Researcher: The target is a STAS/SEC14 domain-containing protein from Hymenobacteraceae, possibly just one domain of it.

Target sequence: MLLTLPKVYYESYAVTIRYDEEQSLGMAVWQGKLRSEEIREAILLCGYVVERYGLTRWLADNRKMRAFSPEDQLWILQNAVPQILTGSLRRMATVVSEDVQHTESIAQIVERTGDTANLVLCDFSEQEAAVEWLLQEF

Starting minibinder: SLEEFIEKLIDAVAKYAKARGKKLTDEQYQALRDLLVKEEERLSKQGYSDKEIKKGLKLAVKLFLRFIFGGVSDQ

Where does the binder sit?

Modeller: On a largely hydrophobic surface including target L77, V81, I84, L85, I106 and L121, bordered by polar Q73 and D123. All structures and outcomes here are computed, and none is confirmed by experiment. Each step edits the best design so far and is compared with it.

Researcher: What about A31I+L63H+F67H? Binder A31 touches target L77, while L63 and F67 share target V81 and I84.

Modeller: A large predicted loss, with no reliable pose. Polar histidines probably suit this greasy patch poorly, though A31I may contribute.

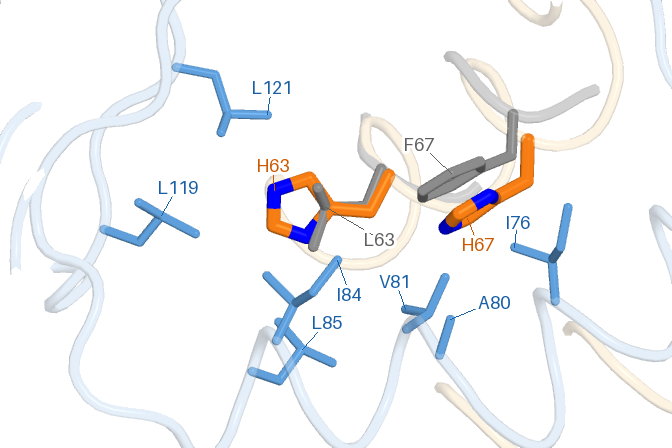
L63H+F67H on the earlier pose near target V81 and I84, with old side chains gray, new ones orange and target residues blue. Dashes in these pictures mark polar contacts in a single prediction; the description keeps to bonds found in a majority of the models.

Researcher: And L35I+K58R+A60G? L35 contacts target L77, V81 and P82; K58 meets target V110, and A60 target L85.

Modeller: A predicted gain, so all three carry forward. I35 keeps target V81, while R58 and G60 only graze the target. Binder F67 adds target A80, but the contacts don't readily explain the improvement.

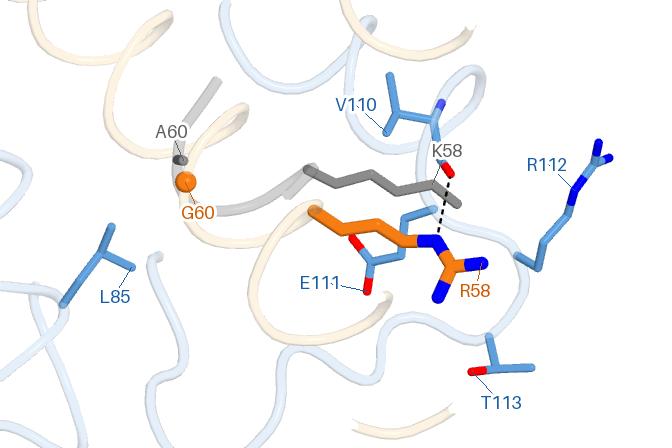
K58R+A60G near target L85 and V110.

Researcher: R58I+L59Y? R58 skims target V110, and L59 rests against target L85, T116 and L119.

Modeller: This is a much poorer predicted binder that cannot be placed confidently. Tyrosine may be too bulky for the leucine's niche.

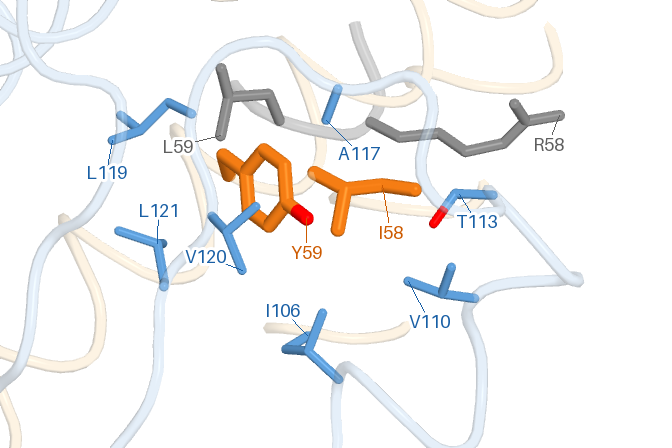
R58I+L59Y near target V110 and L119.

Researcher: L65 lies against target I106, and loop residue S73 has no steady partner. What does L65K+S73A do?

Modeller: It is predicted to be very damaging, leaving the pose uncertain. A charge beside the target's isoleucine is a plausible cause.

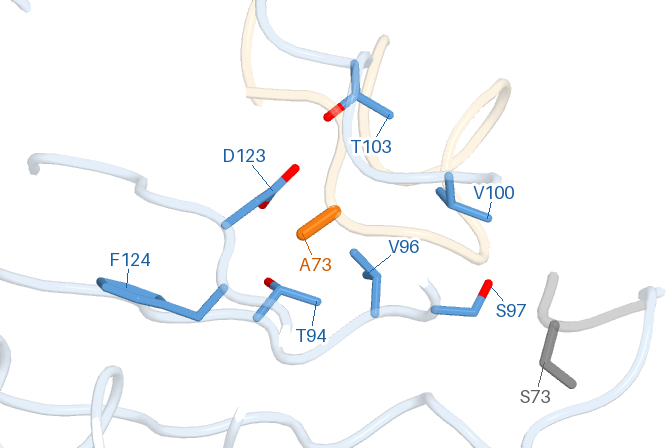
S73A on the earlier pose, with target S97 and V100.

Researcher: R42S+L65M+V72W? R42 hydrogen-bonds to target L85's backbone, L65 meets target I106, and V72 target A67.

Modeller: The predicted loss is large, and no dependable pose emerges. Serine is probably too short for that bond, and tryptophan may crowd the loop.

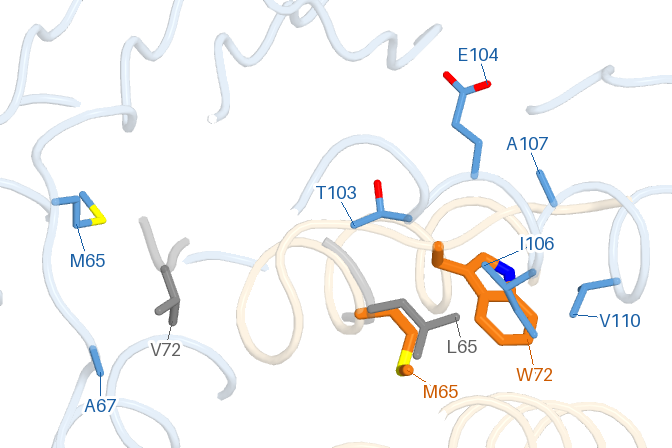
L65M+V72W on the earlier pose near target I106 and A67.

Researcher: How does Q28R+K55W fare? Q28 hydrogen-bonds to target Q73, and K55 touches target D115 and A117.

Modeller: It gives a far poorer predicted binder, without a clear placement. Either larger side chain might fit badly at the site's rim.

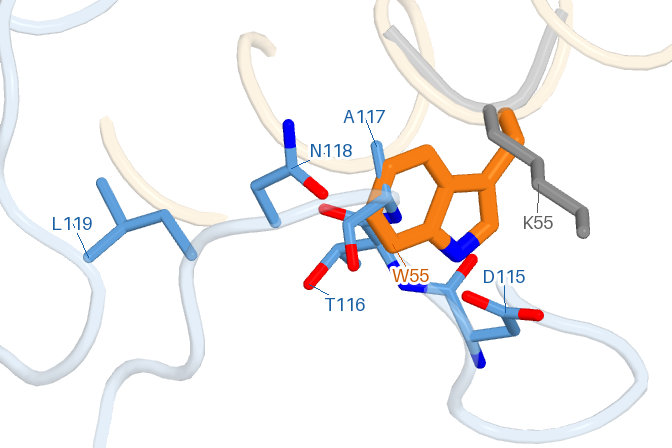
K55W on the earlier pose near target D115 and A117.

Researcher: R20I+R42H+L63M? R20 brushes target H102 and T103, R42 makes its backbone bond, and L63 nestles among target V81, I84, L85 and L121.

Modeller: A heavy predicted loss, with the pose unresolved. Losing arginine's reach or leucine's shape could each be responsible.

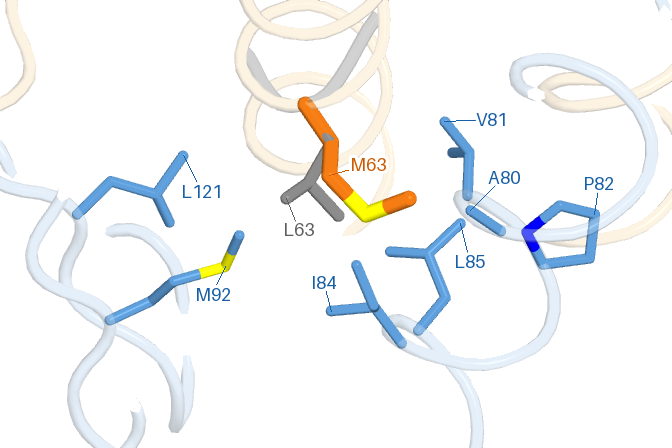
L63M on the earlier pose among target V81, I84 and L85.

Researcher: Consider A31S+E39R+L65I. A31 grazes target L74 and Q78, E39 contacts target L85, and L65 target I106.

Modeller: That is predicted to be strongly damaging. S31 meets target L77, and I65 barely reaches target I106. R39 bonds to target L85's backbone while binder R42 loses that bond, suggesting the arginines compete.

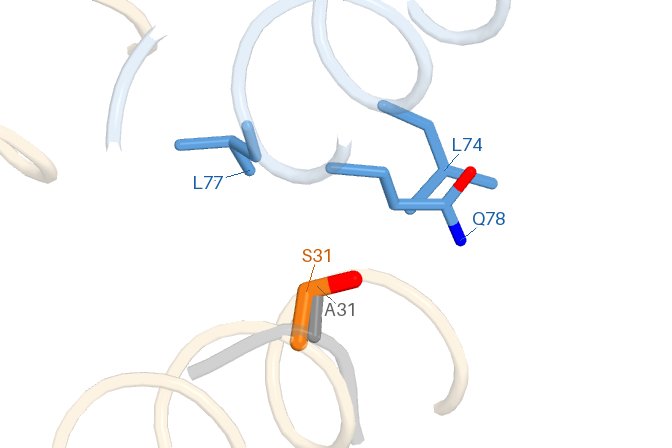
A31S near target L74, L77 and Q78.

Researcher: R42E+R66F+V72S? R42 bonds to target L85, and V72 touches target A67. R66 hydrogen-bonds to target T94 and forms a salt bridge with target D123.

Modeller: A large predicted loss, with no trustworthy pose. Removing both arginines probably costs polar anchors on either side of the hydrophobic patch.

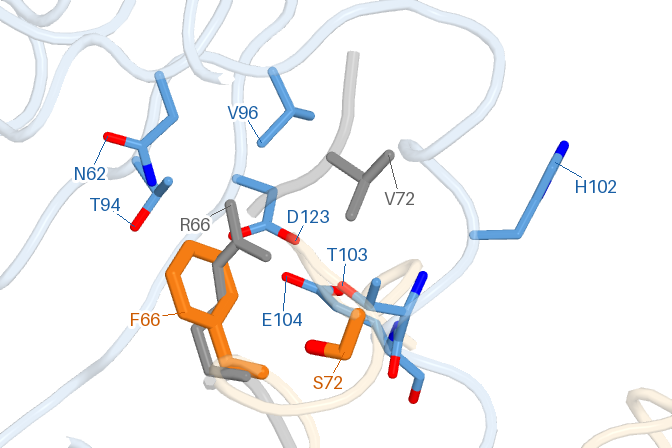
R66F+V72S on the earlier pose, with target T94 and D123.

Researcher: And E27V+R66T+I68E? E27 touches target L74, R66 holds target T94 and D123, and I68 contacts target Q73 and L77.

Modeller: The result is a much poorer predicted binder. V27 and E68 keep their neighbours, but E68 lacks isoleucine's backbone bond to target Q73, and T66 makes no salt bridge. Both missing links may matter.

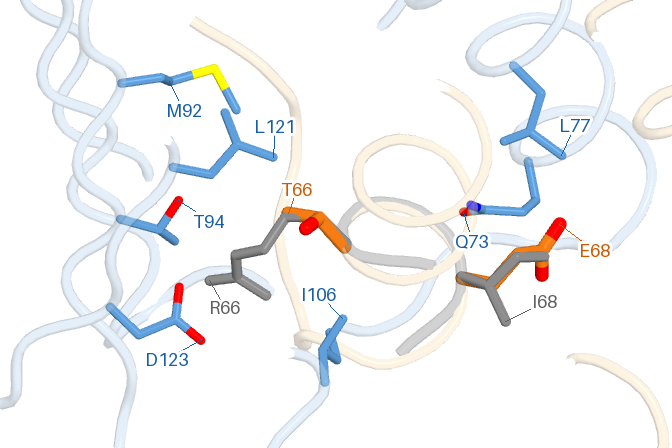
R66T+I68E near target Q73, L77 and D123.

Researcher: A12I+G56A+F64L? A12 and G56 lightly touch target I109 and L85 respectively, and F64 leans on target L77.

Modeller: It brings a large predicted loss. I12 reaches target V110, and the other two keep their partners, but the binder shifts and its R42 loses the backbone bond. Added bulk at the small positions may displace it.

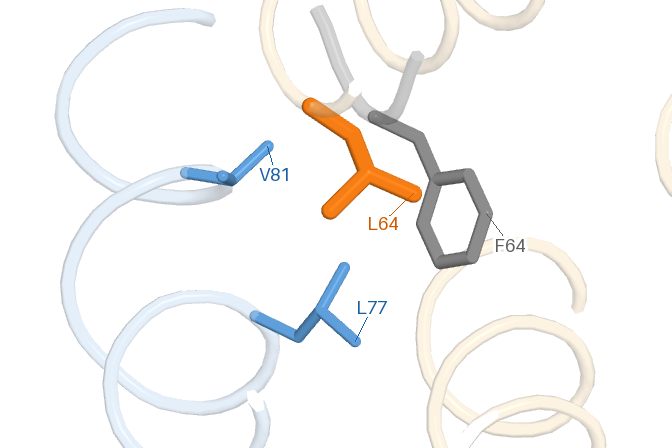
F64L beside target L77 and V81.

Researcher: What of I35R+R66K? I35 sits on target V81, and R66 pairs with target T94 and D123.

Modeller: A predicted loss. K66 keeps the salt bridge, but R35 moves to target L77 and P82, the pose shifts, and hydrogen bonds to target L85 and Q73 disappear. Arginine may be unwelcome on that nonpolar surface.

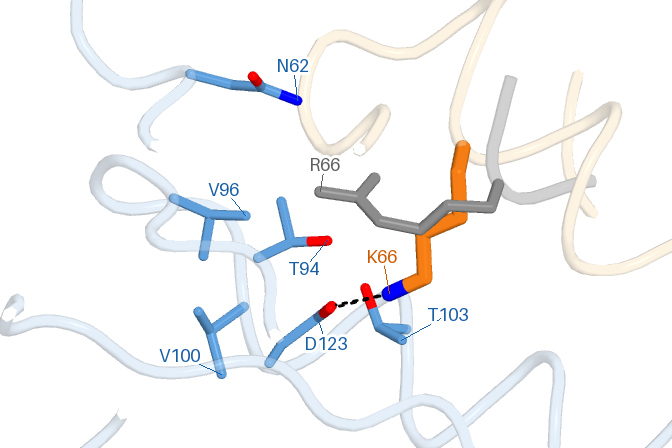
R66K near target T94 and D123.

Researcher: E39Q+L59M+I68M? E39 and L59 share target L85, L59 also meets target T116 and L119, and I68 contacts target Q73 and L77.

Modeller: This step is predicted to be damaging. Q39 and M68 retain their contacts, while M59 leaves target L85 and lies along target L119, V120 and L121. Binder R42's backbone bond also goes, so a looser fit around target L85 could explain it.

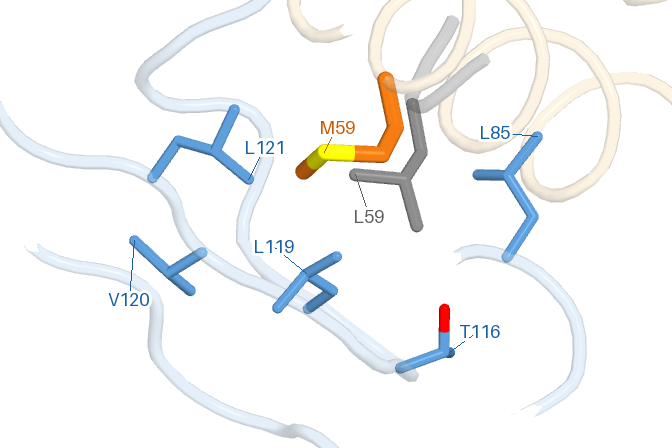
L59M near target L85, L119 and L121.

Researcher: L9I+G56V+L63W? L9 has no lasting target contact, G56 skims target L85, and L63 sits among target V81, I84, L85 and L121.

Modeller: A large predicted loss, and the binder has no convincing placement. Tryptophan may overfill the leucine's pocket, and valine may need room that glycine did not.

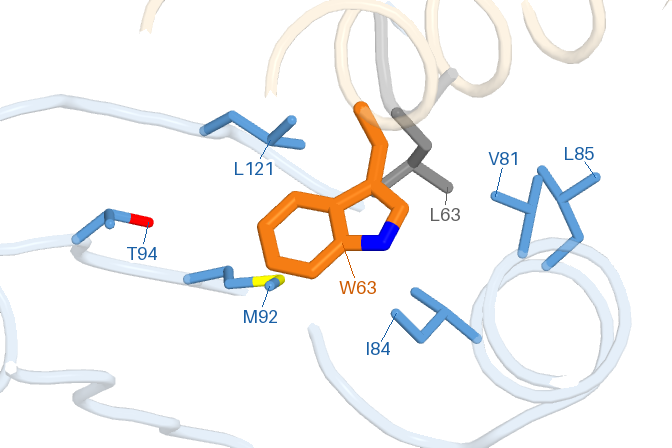
L63W on the earlier pose among target V81, I84, L85 and L121.

Researcher: K55A+R66K? K55 lies against target D115 and A117, and R66 engages target T94 and D123.

Modeller: The pair makes a better predicted binder and is kept. A55 still touches target D115, and K66 contacts target L121 while retaining the salt bridge. Binder R58 gains a bridge to target D115, perhaps because trimming K55 makes room. Lysine at 66 therefore looks acceptable, which points to I35R in the earlier loss.

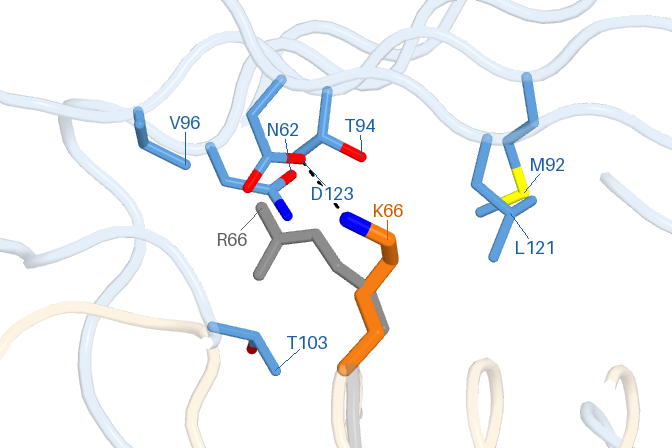
R66K near target T94, L121 and D123.

Researcher: How about Q28F+F69M+D74N? Q28 hydrogen-bonds to target Q73, F69 brushes target V100, and D74 grazes target K33 and A67.

Modeller: It is predicted to be highly damaging. F28 lies against target Q73 and L74, M69 skims target T103, and N74 hydrogen-bonds to target W30 in a shifted pose. Phenylalanine cannot replace glutamine's hydrogen bond, and binder V72 loses its backbone pairing with target A67; either could contribute.

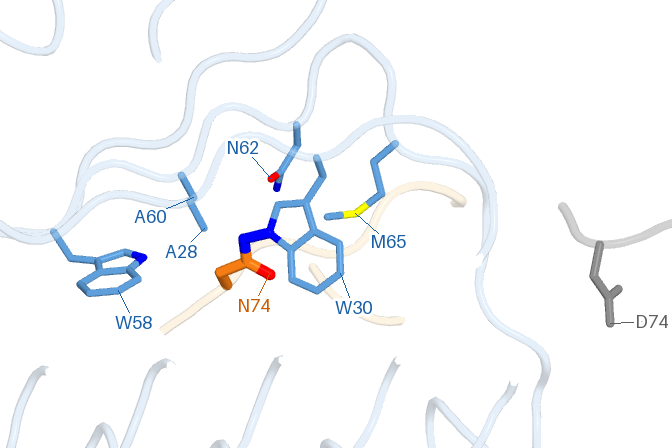
D74N near target W30 and M65, with the old binder laid onto the new pose.

Researcher: And L65I+I68V+S73Q? L65 lightly touches target I106, I68 rests on target L77, and S73 just reaches target A67.

Modeller: A predicted gain, and all three are kept. I65 settles against target I106, and V68 keeps target L77 while its backbone bonds to target Q73. In the binder's loop, V72 and the new Q73 make backbone hydrogen bonds to target R66. Closer packing and a better anchored loop may both help, but no single edit can take the credit.

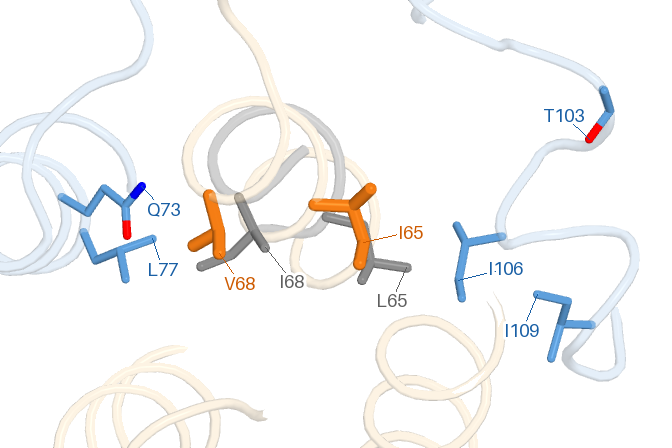
L65I+I68V near target Q73, L77 and I106.

Researcher: Which design is best overall?

Modeller: That one, a far better predicted binder than the start, with a confidently modelled interface. It carries L35I+K55A+K58R+A60G+L65I+R66K+I68V+S73Q.

Final sequence: SLEEFIEKLIDAVAKYAKARGKKLTDEQYQALRDILVKEEERLSKQGYSDKEIKAGLRLGVKLFIKFVFGGVQDQ

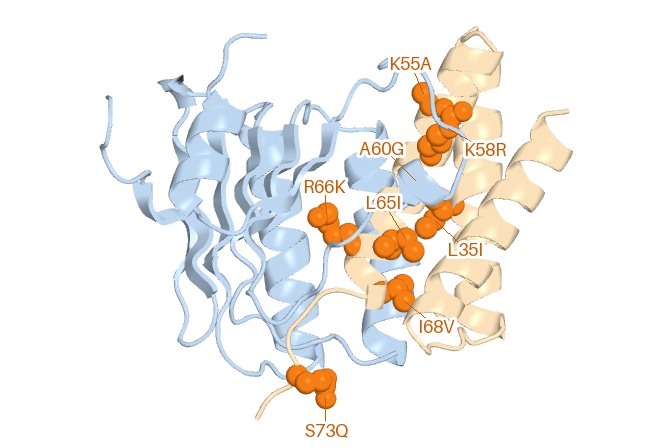
The final complex, with the target pale blue, the binder pale orange and side chains that differ from the start as orange spheres.

Researcher: What does this target want from a binder?

Modeller: The predictions favor a closely fitted hydrophobic face on the binder's third helix. L59, L63 and F67 cover target V81, I84, L85 and L121, while F64 and V68 meet target L77 and I65 meets target I106. I35 extends that face from the second helix.

Around it they favor polar anchors: glutamine at 28 for target Q73, arginine at 42 for target L85's backbone, and lysine or arginine at 66 for target D123. The loop around binder V72 adds backbone bonds to target M65, R66 and A67.

Because the edits come in groups, the warnings are inferences. The predictions disfavor polar or charged side chains at binder positions 35, 63, 65, 67 and 68, large aromatics at 55, 59, 63 and 72, added bulk at G56, and a second arginine at 39 beside R42.